Mutating a minibinder against an ArnR1-like winged helix-turn-helix protein

The target is an ArnR1-like winged helix-turn-helix domain-containing protein from Nitrososphaeria, possibly just one domain of it: MAKVQNPDDNEATIPKIEDKILEILFTLSNQQTPLTSDDELRAFLTESTGSSNFDIALENLIVGGFVSRIGNDEYKITMNGIDEHSKRNNEGMLF

The starting binder has 65 residues: KKKRRIIAKIFILLSIIIQKYREIQEIRRSKGEGGEEKEKKIRKIKKEINELLQFAIRLLAELFS

A model of the two together, with the target as the first chain:
Amino acid sequence: MAKVQNPDDNEATIPKIEDKILEILFTLSNQQTPLTSDDELRAFLTESTGSSNFDIALENLIVGGFVSRIGNDEYKITMNGIDEHSKRNNEGMLF
Amino acid sequence: KKKRRIIAKIFILLSIIIQKYREIQEIRRSKGEGGEEKEKKIRKIKKEINELLQFAIRLLAELFS
């Protein structure tokens, strides 16, 4: 018994966290409140509490141009990010 | 417009909390696990819901300040 039984705990993969971040920032953008902090994003995603996968997912989105870091610690979705969110939702995953 | 931003965040929080309650219901429906294993999973999700509720309470406090 390897005790690696944490499927609910460790279920949040980096791509899944990326999708959740995009969804939250897209929703905030639609409500004309596009900026949110790192702490607020983590709070929304609870499974990222104490996990580095959130840091990696957020950085991937920034490097990809889908999320902008504004000022100190504020984040918003970009136009490319809105397009990517729509693409991921419509197709799920292309090979 | 600060209050609208707070309300939007609270709305998003409520959606997440509802999804987590649905996860608890699905675990309770599951028949392949023992009662202790189910209870561990449910306890973890309840802890997450409590953290989300504390975040919502902070946002509500800001709304009234």
């Amino acid at each position: 018994m390897a005790k690696v039984q944490n499927p609910d705990d460790n279920e949040a993969t980096i791509p899944k966290i990326e999708d959740k971040i995009l969804e939250i920032l897209f929703t905030l953008s639609n409500q004309q409140t596009p900026l949110t902090s790192d702490d607020e994003l983590r709070a929304f995603l609870t499974e990222s509490t104490g996990s580095s996968n959130f840091d990696i997912a957020l950085e991937n989105l920034i490097v990809g141009g889908f999320v902008s870091r504004i000022g100190n610690d504020e984040y918003k979705i970009t136009m490319n990010g809105i397009d990517e969110h729509s693409k991921r939702n419509n197709e799920g995953m292309l090979f | 417009k600060k209050k609208r931003r707070i309300i939007a965040k609270i709305f998003i929080l409520l959606s997440i909390i509802i999804q987590k309650y649905r996860e608890i219901q699905e675990i309770r429906r599951s028949k392949g696990e023992g009662g202790e294993e189910k209870e561990k999973k449910i306890r973890k999700i309840k802890k997450e819901i409590n953290e989300l509720l504390q975040f919502a309470i902070r946002l509500l406090a800001e709304l009234f300040s």

The site includes the target's helical residues Thr27, Leu28, Gln31, Glu40, Ala43 and Phe44, along with Thr33 and Thr46 in loops. On the binder's first helix, Arg5, Ala8, Lys9, Ile12 and Leu13 make contact, and on its second, Glu48, Leu52 and Phe55. Every structure and outcome here comes from computer prediction, not laboratory measurement. Each step mutates the binder and is compared with the reference, meaning the best design so far.

Step 1 is Arg5Asn + Lys9Gln, and predicted affinity goes down. In the reference, Arg5 rests against the target's Thr33, while Lys9 lies against Phe44 and forms a salt bridge with Glu40. The variant cannot be placed on the target with confidence. Neutral glutamine cannot keep a salt bridge, a plausible cause, although Arg5Asn may contribute.

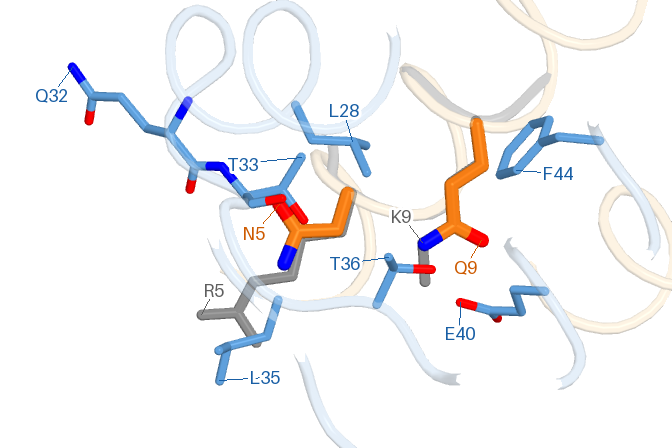
Lys9Gln and Arg5Asn laid onto the earlier pose near the target's Thr33, Glu40 and Phe44, with old side chains gray, new ones orange and target residues blue. Here and below, any dashes link polar atoms that lie close in one sampled model; the discussion ignores those that don't recur across predictions.

Step 2, Leu13Ala, is predicted to be beneficial for binding. Leucine at this first-helix position presses against the target's Phe44, whereas alanine only grazes it. The reduced contact does not itself explain the gain, though a smaller side chain may let its neighbors settle better around the ring. This variant becomes the reference.

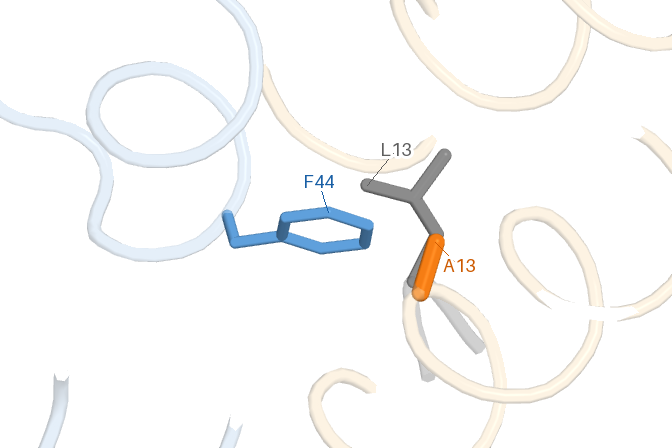
Leu13Ala beside the target's Phe44.

Step 3 puts Arg5Gln + Lys41Arg on the binder, and modelled affinity increases relative to the reference. Gln5 keeps arginine's contact with the target's Thr33, so that contact needs no positive charge. Position 41, in the second helix, has no steady contact with either side chain. The contacts do not reveal which mutation helps, and both are carried forward.

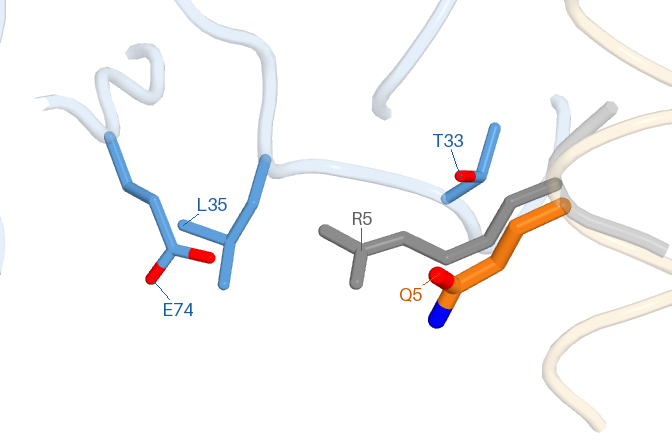
Arg5Gln with the target's Thr33, Leu35 and Glu74.

In step 4, the Arg4Leu + Lys9Leu variant is severely impaired in predicted binding. Arg4 only brushes the target's Gln32, but Lys9 lies along Leu28 and Phe44 and pairs with Glu40. No reliable pose emerges for the variant. Leucine offers a nonpolar surface with no charge to answer Glu40, which makes position 9 the likelier culprit.

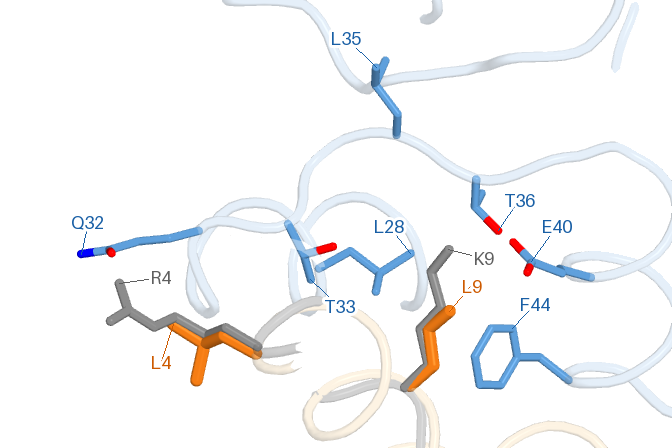
Lys9Leu and Arg4Leu laid onto the earlier pose near the target's Leu28, Gln32, Glu40 and Phe44.

With Glu51Gln in step 5, the target is expected to find the binder an essentially unchanged partner. Both side chains make only glancing contact with the target's Thr46, so the charge at this edge of the second helix seems to matter little. The reference stays as it is.

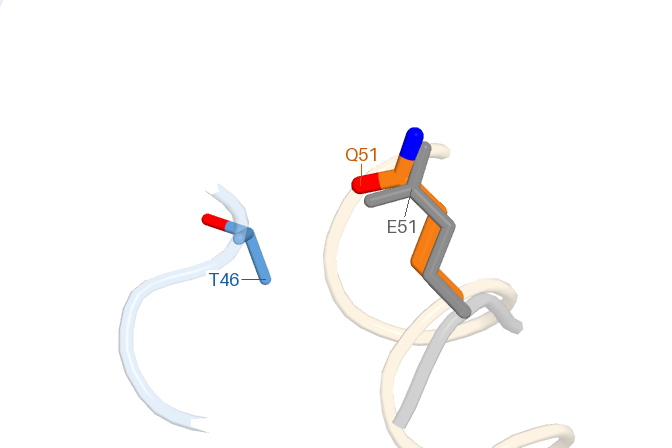
Glu51Gln near the target's Thr46.

Step 6, Phe55Met, is expected to weaken the complex greatly. The binder's Phe55 sits against the target's Glu40, Ala43 and Phe44, and with methionine the pose becomes uncertain. This single mutation suggests that being hydrophobic is not enough here: a flexible chain probably cannot replace the broad, rigid face of a ring.

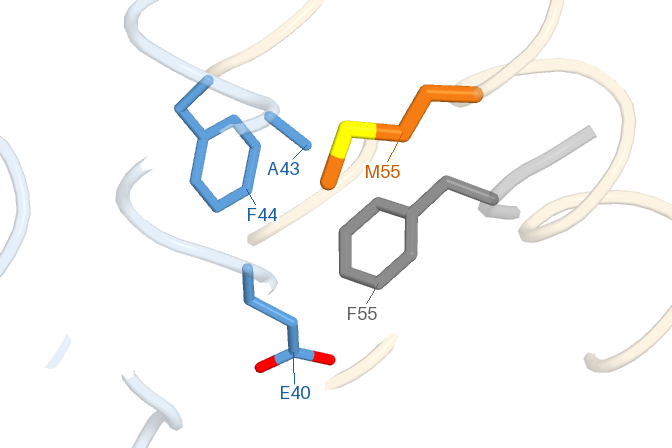
Phe55Met with the target's Glu40, Ala43 and Phe44.

For Ile12Val + Phe55Tyr in step 7, predicted affinity stays about the same. Val12 reaches the same target residues as isoleucine: Thr27, Leu28 and Phe44. Tyr55 keeps Ala43 and Phe44 but loses Glu40. Elsewhere, the binder's Arg4 gains a hydrogen bond to Gln32, Ala8 shifts from Thr33 to Gln31, and Ala13 closes on Phe44. Retaining a ring may be why position 55 tolerates this change, though gains and losses could also cancel. Neither mutation is kept.

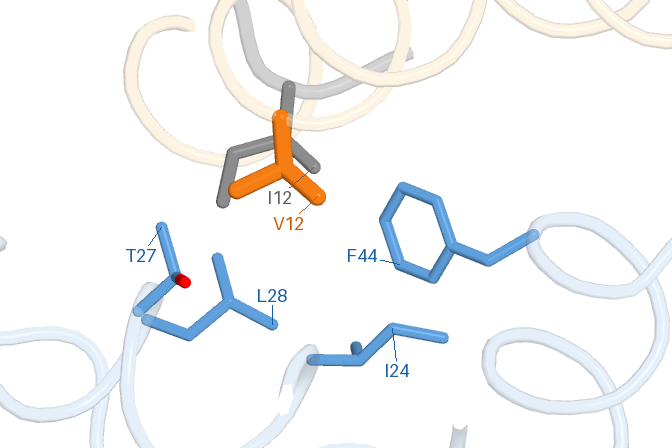
Ile12Val among the target's Ile24, Thr27, Leu28 and Phe44.

Step 8, Lys44Glu + Leu52Ile, is predicted to be harmful to binding. The binder's position 44 has no steady contact before or after. Leu52 meets the target's Phe44 and Thr46, while isoleucine keeps only Thr46, and the binder's Ala8 again moves from Thr33 to Gln31. Branching nearer the backbone may cost isoleucine its reach to the ring, although the charge reversal could also hurt on this acidic target.

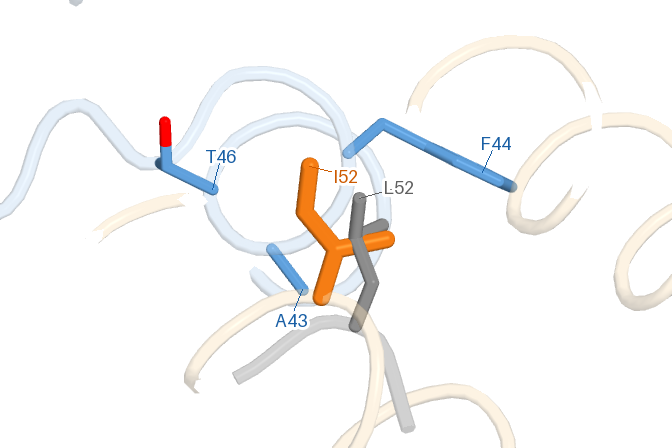
Leu52Ile with the target's Ala43, Phe44 and Thr46.

Step 9 introduces Ile16Val + Glu48Lys, and computed affinity falls far below the reference. The binder's Ile16 normally touches the target's Phe44, and Glu48 lies against Thr46. The variant has no dependable placement. Valine trims a hydrophobic contact and lysine reverses a charge, and either could be responsible.

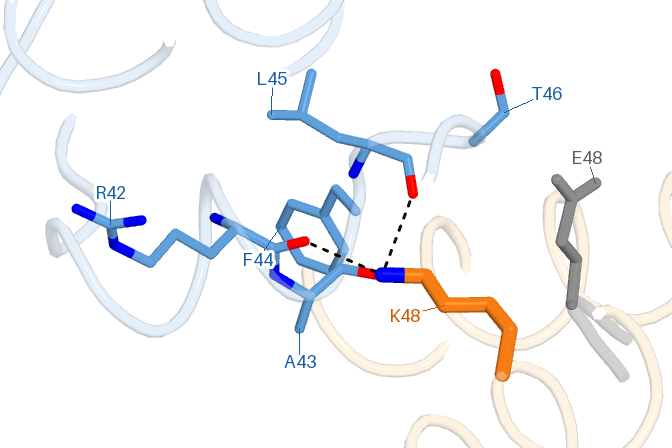
Glu48Lys near the target's Arg42, Phe44 and Thr46.

In step 10, predicted binding of the Glu48His + Glu51Tyr variant is badly impaired. Of the two glutamates, Glu48 rests on the target's Thr46 and Glu51 merely skims it. With rings at both positions, the pose is no longer trustworthy. Losing the charge at 51 alone is tolerated in step 5, so added bulk or the loss of Glu48 is the more likely problem.

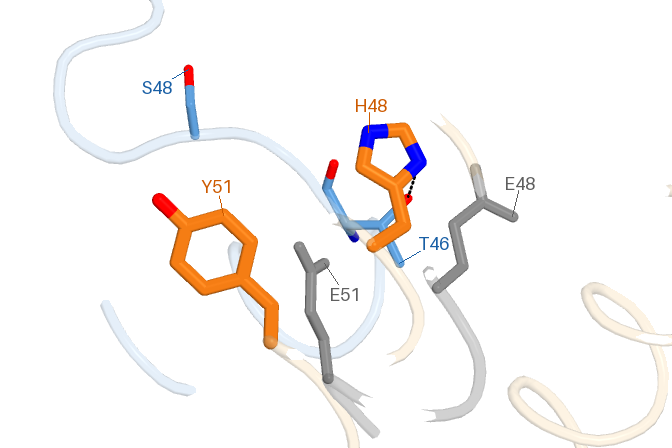
Glu48His and Glu51Tyr near the target's Thr46 and Ser48.

With Ile12Leu + Arg22Ile in step 11, the target is predicted to find the binder a much tighter partner. Leu12 keeps the target's Leu28 and Phe44 and trades Thr27 for the more hydrophobic Ile24. The binder's Lys9 gains contact with Thr33 as Ala8 loses it. Position 22, also in the first helix, makes no steady contact either way. Leucine's shape may suit this nonpolar patch better than isoleucine or valine, but an indirect effect of Ile22 cannot be excluded. Both mutations enter the reference.

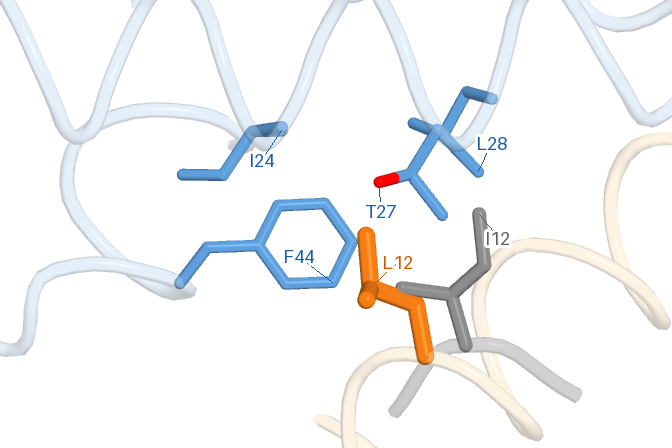
Ile12Leu among the target's Ile24, Thr27, Leu28 and Phe44.

Step 12, Lys9Arg, is expected to weaken the complex. Lys9 now touches the target's Leu28, Thr33, Glu40 and Phe44, with a salt bridge to Glu40 and a hydrogen bond to the Leu35 backbone. Arginine keeps both polar links and hydrogen-bonds to Thr33, but loses Leu28. The binder's Phe55 also loses Glu40, while Ala8, Leu12 and Glu51 gain contacts with Gln31, Thr27 and Thr46, respectively. Charge alone appears insufficient, and the slimmer lysine may simply fit better.

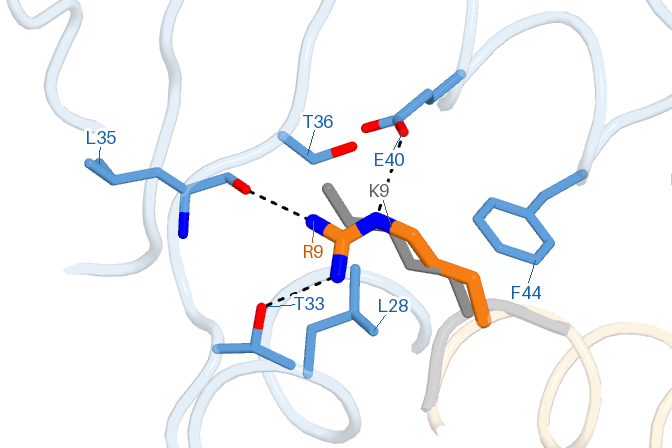
Lys9Arg with the target's Leu28, Thr33, Leu35, Glu40 and Phe44.

For Glu48Tyr + Phe55Tyr in step 13, predicted affinity drops steeply. The original residues cover the target's Thr46 and its Glu40, Ala43 and Phe44, respectively, and the variant finds no convincing pose. Since Tyr55 is tolerated in step 7, suspicion falls on the large ring at 48, although that earlier comparison involves a different background.

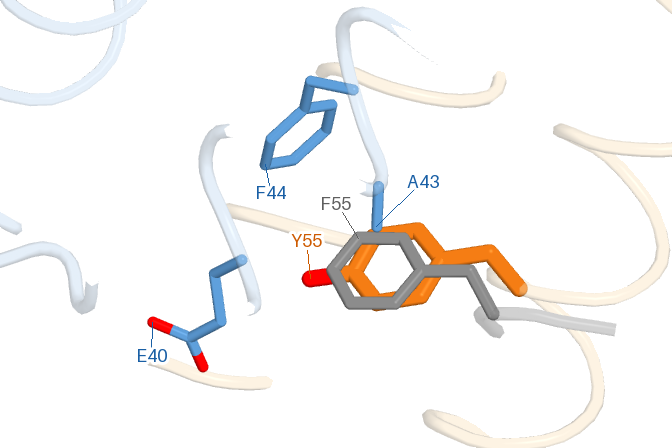
Phe55Tyr with the target's Glu40, Ala43 and Phe44.

Step 14, Glu51Gln + Phe55Asn, is predicted to be very harmful to binding. Gln51 settles against the target's Thr46, but small, polar Asn55 keeps only Ala43, giving up Glu40 and Phe44. The binder's Lys9 also loses its hydrogen bond to the Leu35 backbone. Glu51Gln alone makes little difference in step 5, so removing the ring is the probable cause.

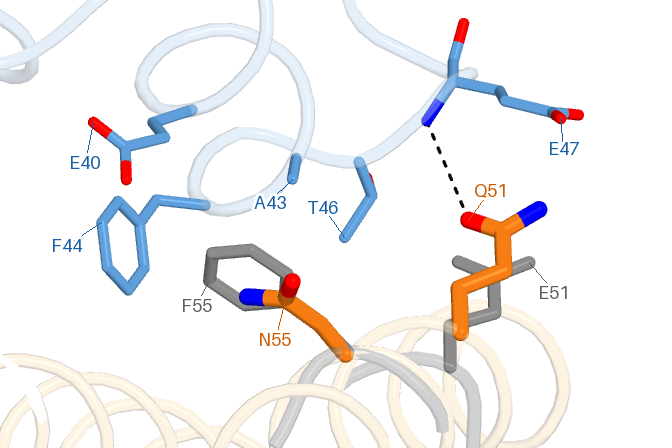
Phe55Asn and Glu51Gln near the target's Glu40, Ala43, Phe44 and Thr46.

Step 15 puts Asn50Ala + Glu62Lys on the second helix, and modelled affinity roughly matches the reference. Neither original residue contacts the target steadily, nor does Ala50. Lys62 just reaches the target's Glu40, apparently too lightly for the opposite charges to help. The reference is retained.

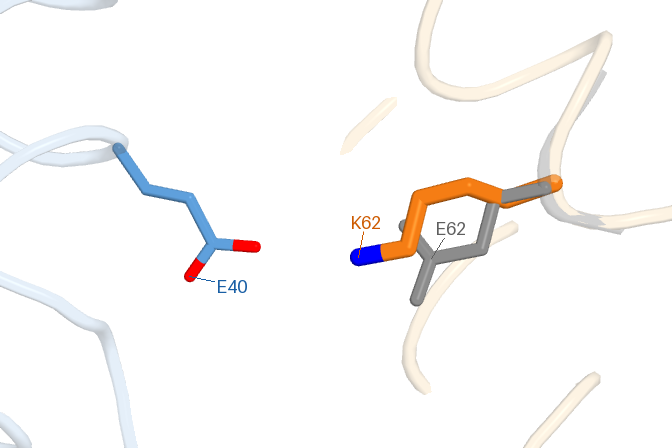
Glu62Lys near the target's Glu40.

In step 16, predicted binding of the Ile45Leu + Glu48Asp variant is essentially unchanged. The binder's position 45 stays out of steady contact. Asp48 preserves the contact with the target's Thr46 and adds a hydrogen bond to it, without an evident net gain. Unlike the variants carrying lysine, histidine or tyrosine here, this one holds up, which suggests a preference for an acid. It is not carried forward.

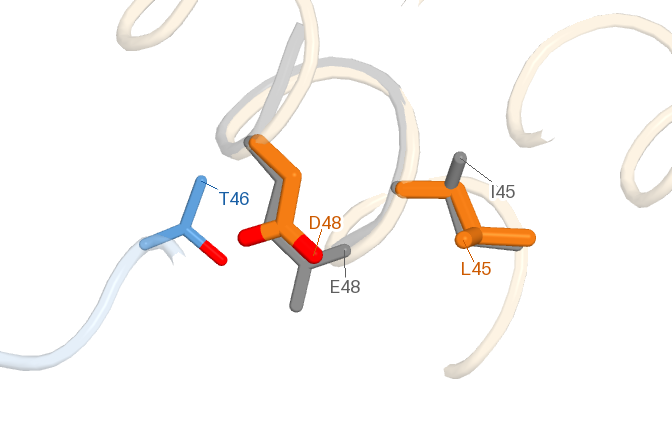
Glu48Asp and Ile45Leu with the target's Thr46.

With Gln5Lys + Lys44Arg in step 17, the target is expected to find the binder a far looser partner. Lys5 still rests on the target's Thr33, and the binder's Arg44 firms up a faint contact with Asn10. However, Lys9 loses its hydrogen bond to the Leu35 backbone, as in step 14. A positive charge at 5 may disturb the nearby Lys9, but the two mutations cannot be separated.

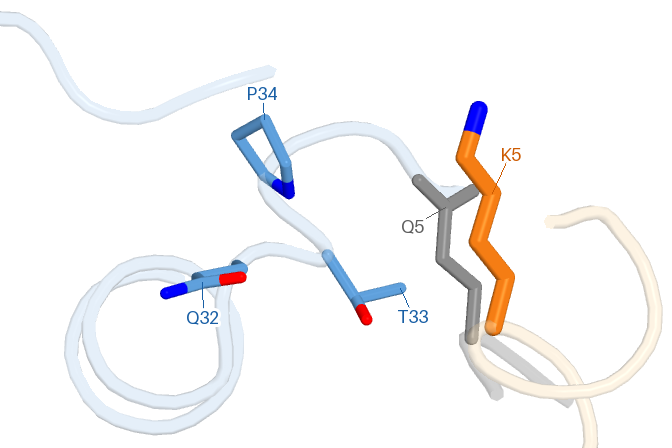
Gln5Lys beside the target's Gln32, Thr33 and Pro34.

Step 18, Ser15Leu, is expected to weaken the complex. Neither side chain at this first-helix position has steady contact with the target, so the contacts offer no explanation. The larger residue might alter how the binder's own helices fit together.

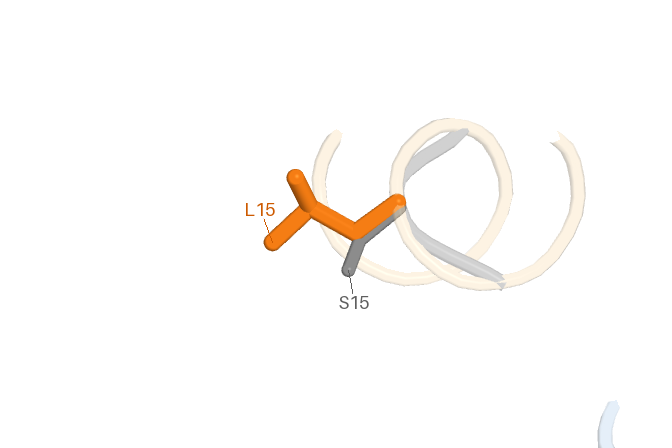
Ser15Leu, with no target residue close enough to be drawn.

The best design is the reference from step 11, carrying Arg5Gln + Ile12Leu + Leu13Ala + Arg22Ile + Lys41Arg. Its interface is modelled with confidence, and it is predicted to bind far better than the starting binder.

Its sequence is: KKKRQIIAKIFLALSIIIQKYIEIQEIRRSKGEGGEEKEKRIRKIKKEINELLQFAIRLLAELFS

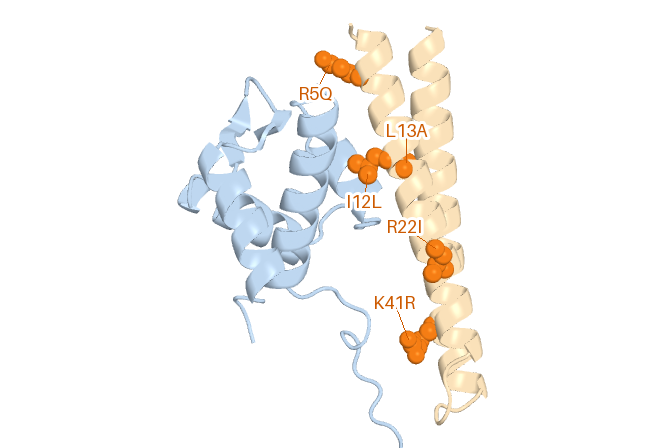
The final complex, with the target pale blue, the binder pale orange and the side chains that differ from the start as orange spheres.

The predictions favor a binder that surrounds the target's Phe44 with well-fitted side chains, supplied here by positions 9, 12, 16, 52 and 55. Position 9 does best as lysine, which reaches Leu28, pairs with Glu40 and hydrogen-bonds to the Leu35 backbone. Position 55 calls for an aromatic ring, with phenylalanine the safest choice, and position 13 does better as alanine than as leucine. Evidence from paired mutations also supports leucine at 12 facing Ile24, isoleucine at 16, leucine at 52, an acid at 48 beside Thr46 and glutamine at 5 against Thr33.

The predictions argue against arginine or an uncharged residue at 9, methionine or asparagine at 55, and leucine at 15. More tentatively, they disfavor lysine or rings at 48 and the replacement of the binder's Lys44. Extra contacts at the rim bring no clear predicted benefit here, so the fit around the target's Phe44 and Glu40 comes first.